# Fitting a Two-Helix Minibinder to a Bacterial Sigma Factor

A surface that mixes oily and charged side chains asks two things of a partner: to cover the nonpolar groups closely, and to leave the charges either paired or in water. The site considered here, on a sigma-70 family RNA polymerase sigma factor from Enterococcus cecorum, is such a surface, and it is formed mostly by helices. The structures and binding effects that follow are a model's predictions, presumably reasonable, but never measured.

Target sequence: MKFEWLQDYMEMQNHIAYLKKNLVRTERELWRWTYGDLSKIKLEKGSRATRLEEIIESLKQEIEITENRILDIEQFIYSLDGLESQIVRMKYIENKSLKEIAEITGYEYGYIRVKHASIKRTINFANSYREKIESKNVT

Starting binder, 69 residues: SRRTELKLEKISHGFSVLGAVINILKLDEKIAKASGEEKERLEKEKEKYELKAYNANQRYLEVSEELAQ

A model of the two together, with the target as the first chain:
């Protein structure tokens, strides 16, 4: 995979799922201290519930912020028009093959391959632009 | 967390490079059919996206370096 940040994107989606699982678990523990089997431990009940409520609020805030940032990023790509944006979305976000993309879009497979190759070349050129400038003025 | 914020920035800059590249390719198609002042206008617009791609890639590399620390 040439785009390291796509791996980070997938890891971020897994992180959101982990946070949501943590939130459910922590909410269940708060219930145990408030109403459930742990509510009998009166000396610790107040401090445990307060701590859990703080953790729950922190988890909710992190989930909301992270999801909103991811949704903004996804909407940006989905708002771009044209075949090139469709290829990028289908290939790199939805993990479709170029043959599947051709079938879905109605274009010839060879045409999709040419477009995808142009996208890759243009990305590589943009990435190498930095090296040309920095090699002229090292350090 | 701070690492989470840096990863989100890295992802955002990566997608910004892709967005700029998509626009460059759309402009190349228009430039191939254009002439005169229209072609020059489109080439200047393309240069803006080339700079955007460069800047987004710079931000991506900076965030990647911070994450490695």
């Amino acid at each position: 995979m040439k785009f390291e940040w796509l791996q980070d994107y997938m890891e971020m989606q897994n992180h959101i799922a982990y946070l949501k699982k943590n939130l459910v678990r922590t909410e269940r523990e708060l219930w145990r201290w408030t109403y459930g089997d742990l509510s009998k431990i009166k000396l610790e009940k107040g401090s445990r519930a307060t701590r859990l409520e703080e953790i729950i609020e922190s988890l909710k805030q992190e989930i909301e912020i992270t999801e909103n940032r991811i949704l903004d990023i996804e909407q940006f790509i989905y708002s771009l028009d044209g075949l090139e944006s469709q290829i990028v979305r289908m290939k790199y976000i939805e993990n479709k093959s170029l043959k599947e993309i051709a079938e879905i879009t109605g274009y010839e497979y060879g045409y999709i391959r040419v477009k995808h190759a142009s996208i890759k070349r243009t990305i590589n050129f943009a990435n190498s632009y930095r090296e040309k400038i920095e090699s002229k003025n090292v350090t | 967390s701070r690492r989470t914020e840096l990863k989100l920035e890295k992802i955002s800059h990566g997608f910004s490079v892709l967005g700029a590249v998509i626009n460059i390719l759309k402009l190349d198609e228009k430039i191939a059919k254009a002439s005169g002042e229209e072609k020059e206008r489109l080439e200047k617009e393309k240069e803006k996206y080339e700079l955007k791609a460069y800047n987004a890639n710079q931000r991506y590399l900076e965030v990647s370096e911070e994450l490695a620390q």

The binder's first helix makes most of the contacts, with the second adding support. Each variant is made from the incumbent, the best design so far, and compared with it. All substitutions are in the binder.

## 1. S12N

Ser12, in the binder's first helix, rests against target Ile73. S12N is predicted to leave binding as it is. Asparagine meets the same isoleucine, whose hydrocarbon side chain offers an amide no hydrogen bond, so there is probably little to gain. The starting design remains the incumbent.

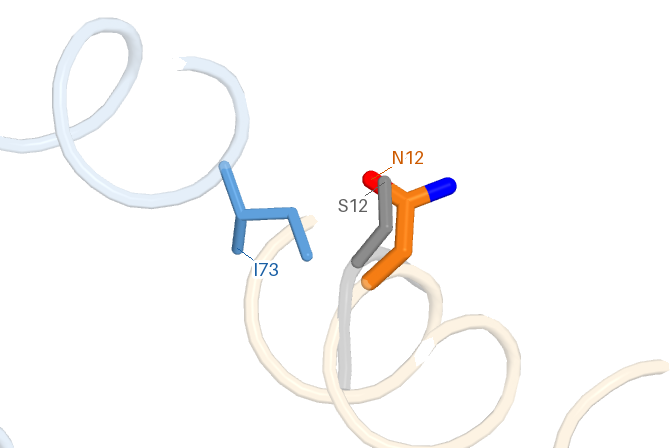
S12N beside target Ile73, with the old side chain in gray, the new one in orange and the target in blue. In every panel, a dashed line is a polar contact in that particular model; the text goes by what most predictions agree on, which may be fewer bonds.

## 2. S16T

One turn along, binder Ser16 only grazes target Phe76. In the model, the S16T variant looks like neither a better nor a worse binder than the incumbent. Threonine stays at the fringe of the ring, its extra methyl apparently too short to matter, and binder Leu25 slips away from target Glu84. Serine stays.

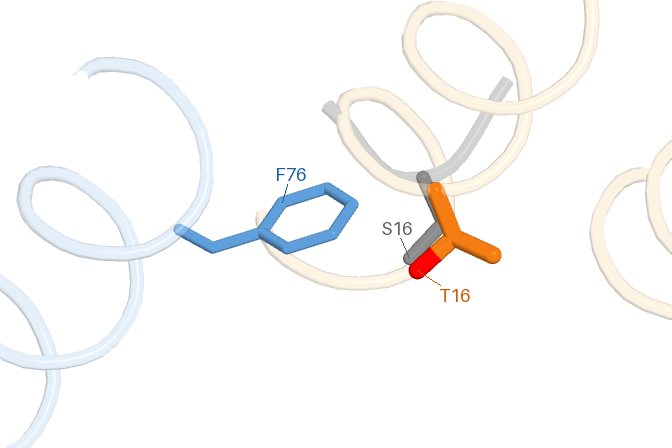
S16T with target Phe76.

## 3. G19A

Binder Gly19 lies just within reach of target Phe76 and Leu80. The computed verdict on G19A is unchanged binding. The new methyl settles against Phe76, so there is room for it, but the surface it covers is presumably too small to count. Glycine is retained.

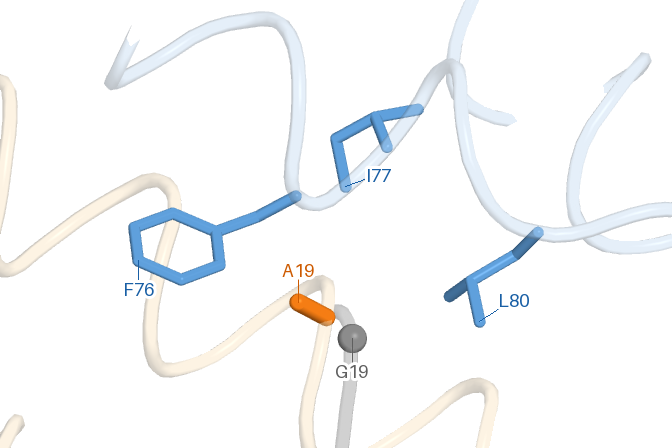
G19A with target Phe76, Ile77 and Leu80.

## 4. Q58K/L61F

Gln58 and Leu61, both in the binder's second helix, have no lasting contact with the target. Predicted affinity for the Q58K/L61F variant stays the same. Lys58 finds no partner, while Phe61 lies against target Arg130. Elsewhere, the salt bridge from binder Glu5 to target Arg69 disappears. These changes may be minor or may cancel, and neither substitution is carried forward from this variant.

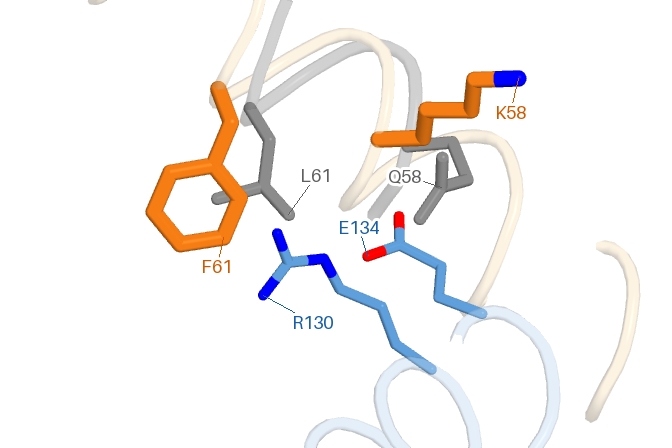
Q58K/L61F with target Arg130 and Glu134.

## 5. K10R/Q58K

Binder Lys10, in the first helix, forms salt bridges with target Glu4 and Asp8 and leans on Trp5, whereas Gln58 is clear of the interface. What K10R/Q58K is predicted to do to binding is strengthen it, and this variant becomes the incumbent.

Arg10 keeps the bridge to Asp8 and lies along Glu4 and Trp5, and binder Lys7 now also touches Asp8. Arginine's flat guanidinium group suits a patch where carboxylates adjoin an aromatic ring. Since Lys58 still has no steady contact, Arg10 is the likelier cause, but it is not tested alone.

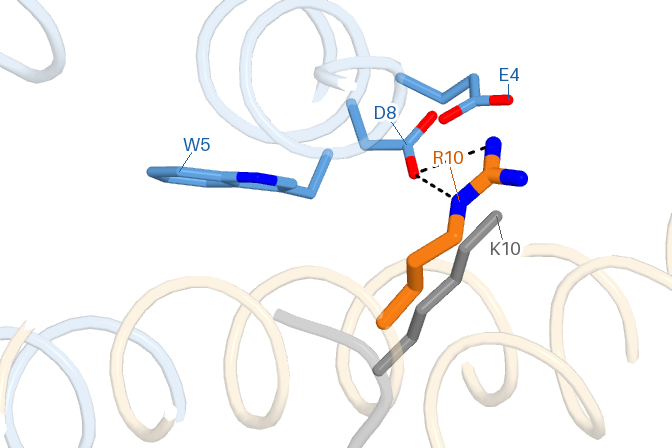
K10R with target Glu4, Trp5 and Asp8.

## 6. N23M

Asn23, in the binder's first helix, merely brushes target Leu80. The N23M variant looks, by prediction, like a better binder than the incumbent and replaces it.

Methionine reaches both Phe76 and Leu80. A flexible nonpolar chain can probably cover this oily patch as a short amide cannot. Neighboring contacts shift too: binder Leu18 and Ile22 gain target Ile77, and binder Phe15 gains Glu74, while binder Val21 leaves Ile119 and Ile22 leaves Glu84. Some of the benefit may come from this reseating of the helix.

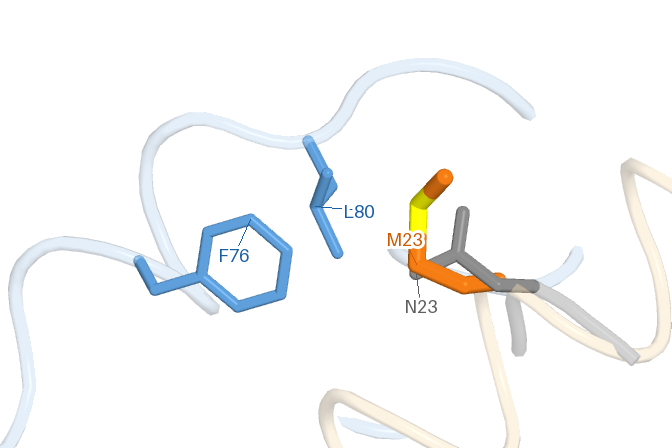
N23M with target Phe76 and Leu80.

## 7. E5Y/L18Q

In the first helix, binder Glu5 pairs with target Arg69, and binder Leu18 nestles among target Trp5, Ile77 and Val88. The modelled verdict on E5Y/L18Q is greatly reduced binding, and the pair is dropped.

Tyr5 makes no lasting contact. Gln18 touches Val88 and Ile123 but loses Trp5 and Ile77, and binder Phe15 and Ile22 also give up some partners. Burying an amide among nonpolar groups is costly, which plausibly explains the loss. The Glu5 bridge also vanishes in variant 4 without evident harm, although the two substitutions here cannot be separated.

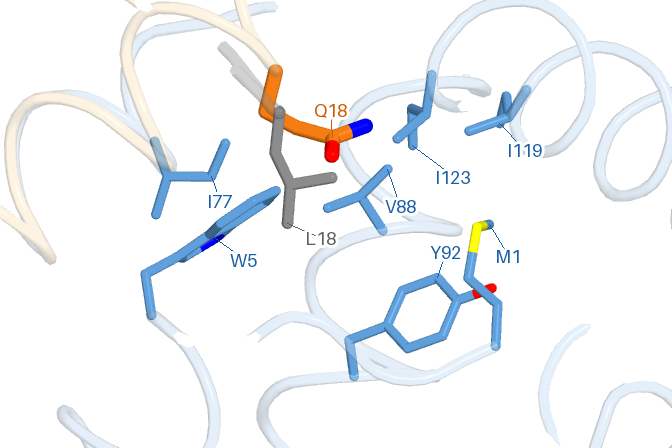
L18Q among target residues including Trp5, Ile77, Val88 and Ile123.

## 8. Y54K/N57S

On the second helix, binder Tyr54 lies against target Tyr129 and Arg130, and binder Asn57 against target Asn127. Predicted affinity for the Y54K/N57S variant goes down, so the incumbent stands.

Lys54 has no steady partner, perhaps because it replaces a broad ring with a positive charge near Arg130. Ser57 hydrogen-bonds to the backbone of target Ala126, and binder Leu25 loses target Thr122. Either substitution could be responsible.

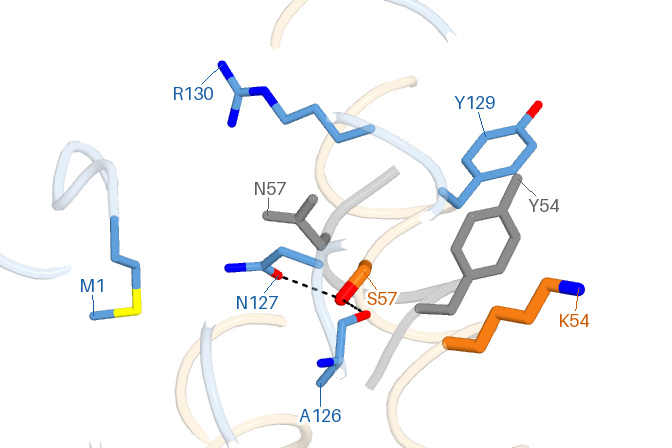
Y54K/N57S with target Ala126, Asn127, Tyr129 and Arg130.

## 9. V21Y/K26R

In the first helix, binder Val21 fits against target Thr122 and Ile123. Binder Lys26 holds Asp81, in a target loop, by a salt bridge and a hydrogen bond to its backbone. V21Y/K26R is expected to weaken binding sharply and is not kept.

Tyr21 touches Thr122 and Ala126 but no longer Ile123, and Arg26 retains only the hydrogen bond. Binder Leu18 and Ile22 both lose target Ile77. The bulky ring may push the helix out of place, though the missing salt bridge could also contribute.

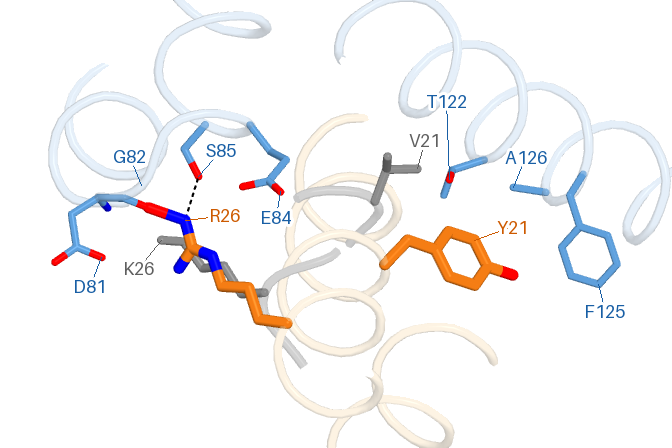
V21Y/K26R with target residues including Asp81, Thr122 and Ala126.

## 10. N57S

Here binder Asn57, which rests against target Asn127, is changed on its own. The N57S variant looks like a far worse binder than the incumbent in the prediction, and asparagine stays.

Serine hydrogen-bonds to Asn127, but this apparently cannot replace the fit of the larger amide. The substitution could therefore account for the loss in variant 8 without any help from Y54K. The contacts do not explain why it costs more alone.

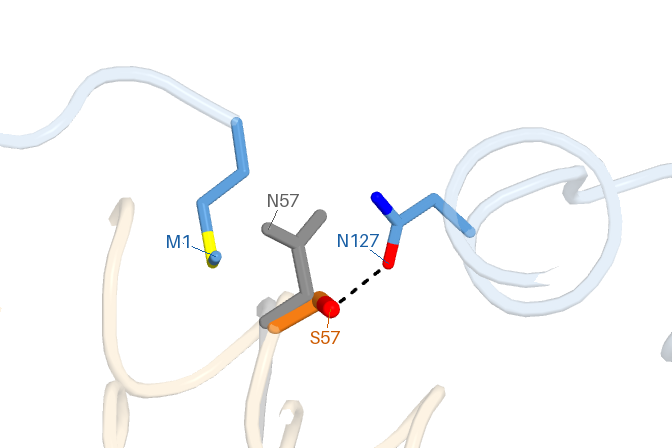
N57S with target Met1 and Asn127.

## 11. G19Q/L25N

Binder Gly19 skirts target Phe76, Ile77 and Leu80, while binder Leu25, farther along the first helix, contacts target Glu84, Ile119 and Thr122. The predicted verdict on G19Q/L25N is reduced binding, and the incumbent is unchanged.

Gln19 reaches Phe76 and Leu80. Asn25 forms a hydrogen bond with Thr122 but gives up leucine's packing, and binder Leu18 and Ile22 again lose Ile77. Both substitutions bring amides to largely nonpolar surfaces, and either may be at fault.

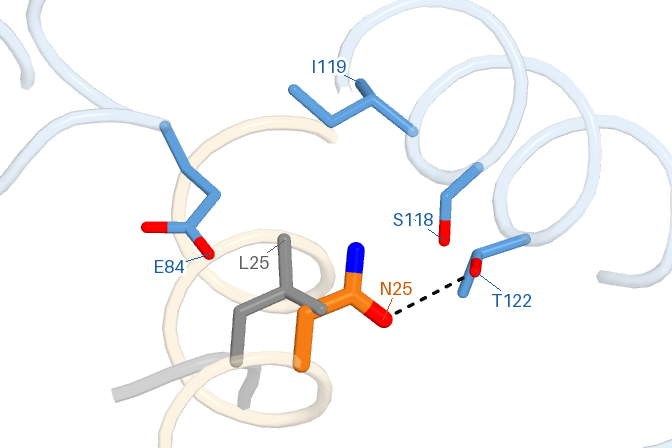
L25N with target Glu84, Ser118, Ile119 and Thr122.

## 12. L25I

This substitution exchanges binder Leu25, lying against target Glu84, Ile119 and Thr122, for its isomer. Predicted affinity for the L25I variant stays the same. Isoleucine keeps the same partners, suggesting that the position accepts either branching pattern in a nonpolar chain of this size. Leucine is retained.

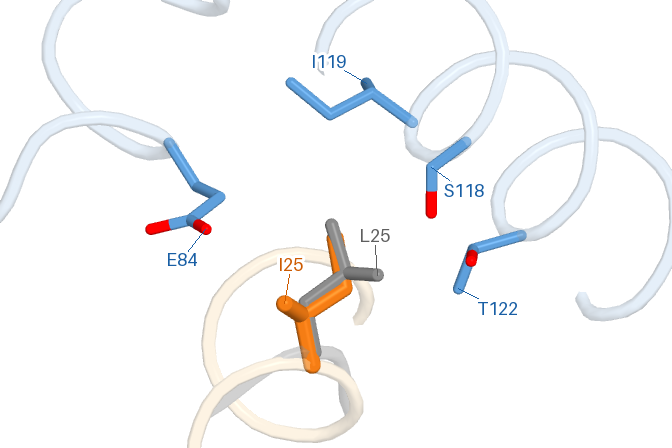
L25I with target Glu84, Ser118, Ile119 and Thr122.

## 13. Y60R

Tyr60, in the binder's second helix, touches target Trp5 and hydrogen-bonds to Glu4 and to the backbone of both residues. What Y60R does to binding, as computed, is strengthen it, making this variant the incumbent.

Arginine gives up those hydrogen bonds but lies against both residues and forms a salt bridge with Glu4. Binder Met23 meanwhile loses target Leu80. The gain probably comes from matching charge while still covering the tryptophan, much as binder Arg10 does on the same acidic patch.

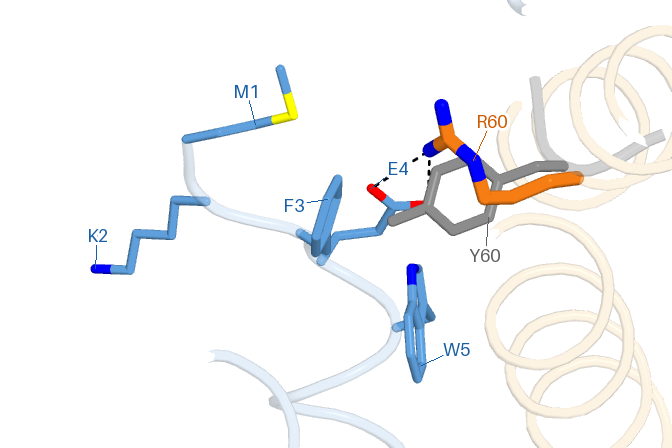
Y60R with the target's N-terminal residues, including Glu4 and Trp5.

## 14. V21A

Binder Val21 sits against target Thr122 and Ile123. The V21A variant looks like a worse binder than the incumbent in the model and is set aside.

Alanine touches the same residues, presumably with less surface. Nearby, binder Val17 gains target Ile123, Ile22 gains Glu84, and Leu25 trades Glu84 for Ser118. Taken with variant 9, this suggests a space suited to a modest branched side chain, though only the cost of shrinking it is isolated.

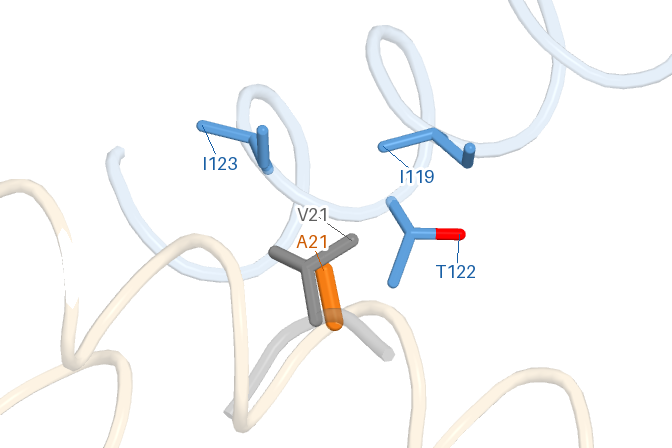
V21A with target Ile119, Thr122 and Ile123.

## 15. L8Y/E50S

Binder Leu8, early in the first helix, contacts target Met12, Arg69 and Ile70. Binder Glu50, in the second, lies against target Phe125 and Tyr129. The computed verdict on L8Y/E50S is unchanged binding.

Tyr8 keeps leucine's partners, Ser50 retains only Tyr129, and binder Lys7 picks up Met12. Both positions seem tolerant, unless a gain hides a loss. Neither substitution is adopted.

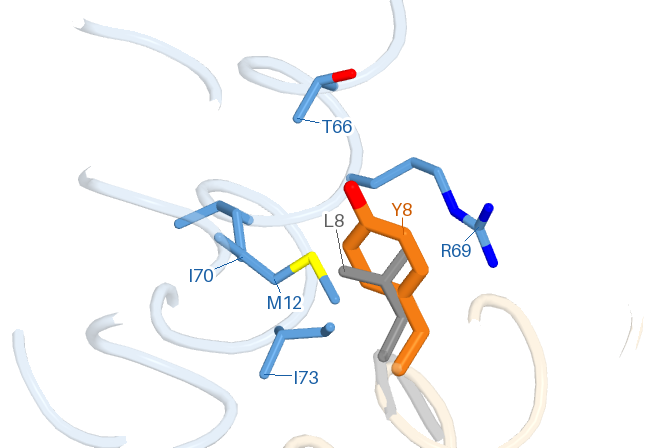
L8Y with target residues including Met12, Arg69 and Ile70.

## 16. L61F

Binder Leu61, which has no persistent target contact, is now substituted alone. Predicted affinity for the L61F variant stays the same. The ring finds no steady partner, so its contact with target Arg130 in variant 4 seems incidental. Binder Asn57 shifts to a hydrogen bond with target Asn127, and Leu25 gains Ser118. Leucine stays.

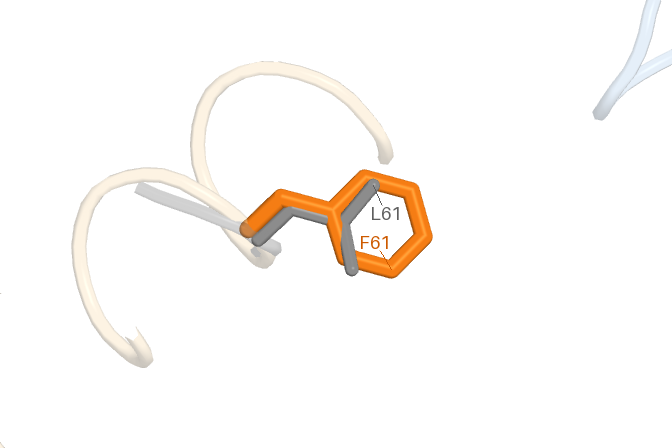
L61F, with no target residue close enough to be drawn.

## 17. L8Q

Binder Leu8 spans target Met12, Arg69 and Ile70. L8Q is predicted to leave binding as it is. Glutamine keeps only Met12, a residue that binder Thr4 loses and Ile11 gains, and the bridge from binder Glu5 to Arg69 lapses. With both tyrosine and glutamine tolerated, this end of the helix probably contributes less than its contacts suggest. The incumbent stands.

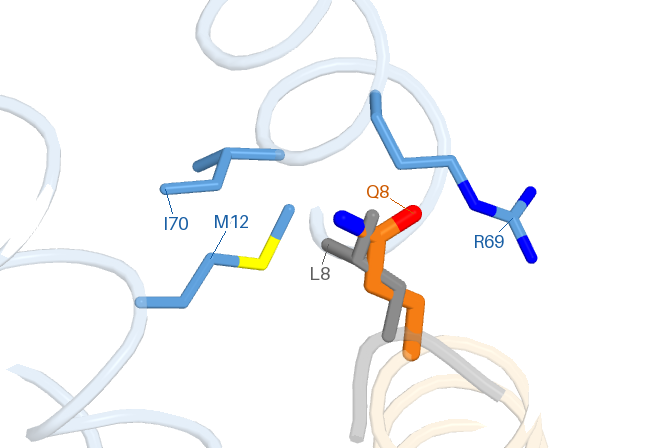
L8Q with target Met12, Arg69 and Ile70.

## 18. V17L

Val17, in the binder's first helix, makes only glancing contact with target Asn127. As modelled, the V17L variant looks neither better nor worse than the incumbent. Leucine just skims Ala126 instead and probably buries little more. Elsewhere, binder Met23 regains target Leu80, Asn57 hydrogen-bonds to Asn127, and Thr4 loses Met12. Valine is kept.

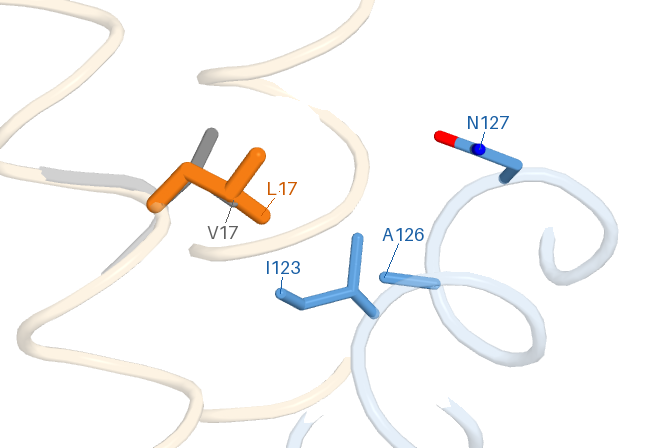
V17L with target Ile123, Ala126 and Asn127.

## What this target wants from a binder

The best design is variant 13, which carries K10R/N23M/Q58K/Y60R. It is predicted to bind far better than the starting design, and its interface is modelled with confidence.

Final binder: SRRTELKLERISHGFSVLGAVIMILKLDEKIAKASGEEKERLEKEKEKYELKAYNANKRRLEVSEELAQ

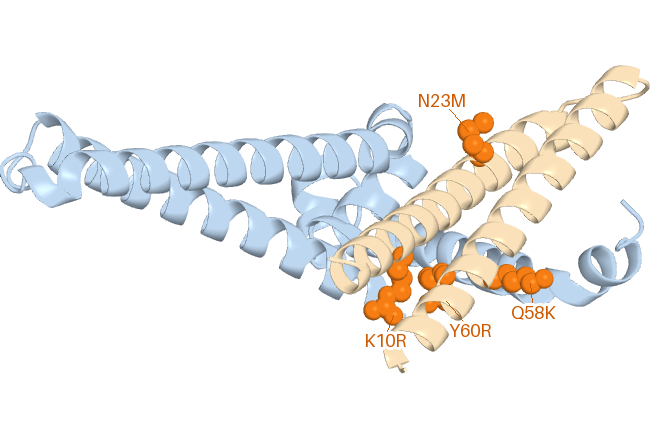
The final complex, with the target in pale blue, the binder in pale orange and the side chains that differ from the start as orange spheres.

The predictions favor a nonpolar face along the binder's first helix. Ile11, Phe15, Leu18 and Ile22 cover the target surface that includes Trp5, Tyr9, Ile73, Ile77 and Val88. Of these binder residues only Leu18 is varied, so the others' importance is inferred from contacts. Beside them, the model prefers valine at 21 against Thr122 and Ile123, methionine at 23 against Phe76, and leucine or isoleucine at 25 against Ile119.

Around this core, the predictions favor arginine at binder position 60, and probably at 10, facing target Glu4, Trp5 and Asp8. Asn57 is worth preserving opposite target Asn127. Keeping binder Lys26 on Asp81 and Tyr54 on Tyr129 and Arg130 is prudent, though neither is tested alone. The substitutions tried at binder positions 8, 12, 16, 17 and 61 make little predicted difference.

The clearest things to avoid are shrinking Val21 to alanine and Asn57 to serine. Paired substitutions also caution against amides at 18, 19 or 25 and a large ring at 21. At this site, the predictions favor a close nonpolar fit and matched charge, and a new hydrogen bond does not make up for lost packing.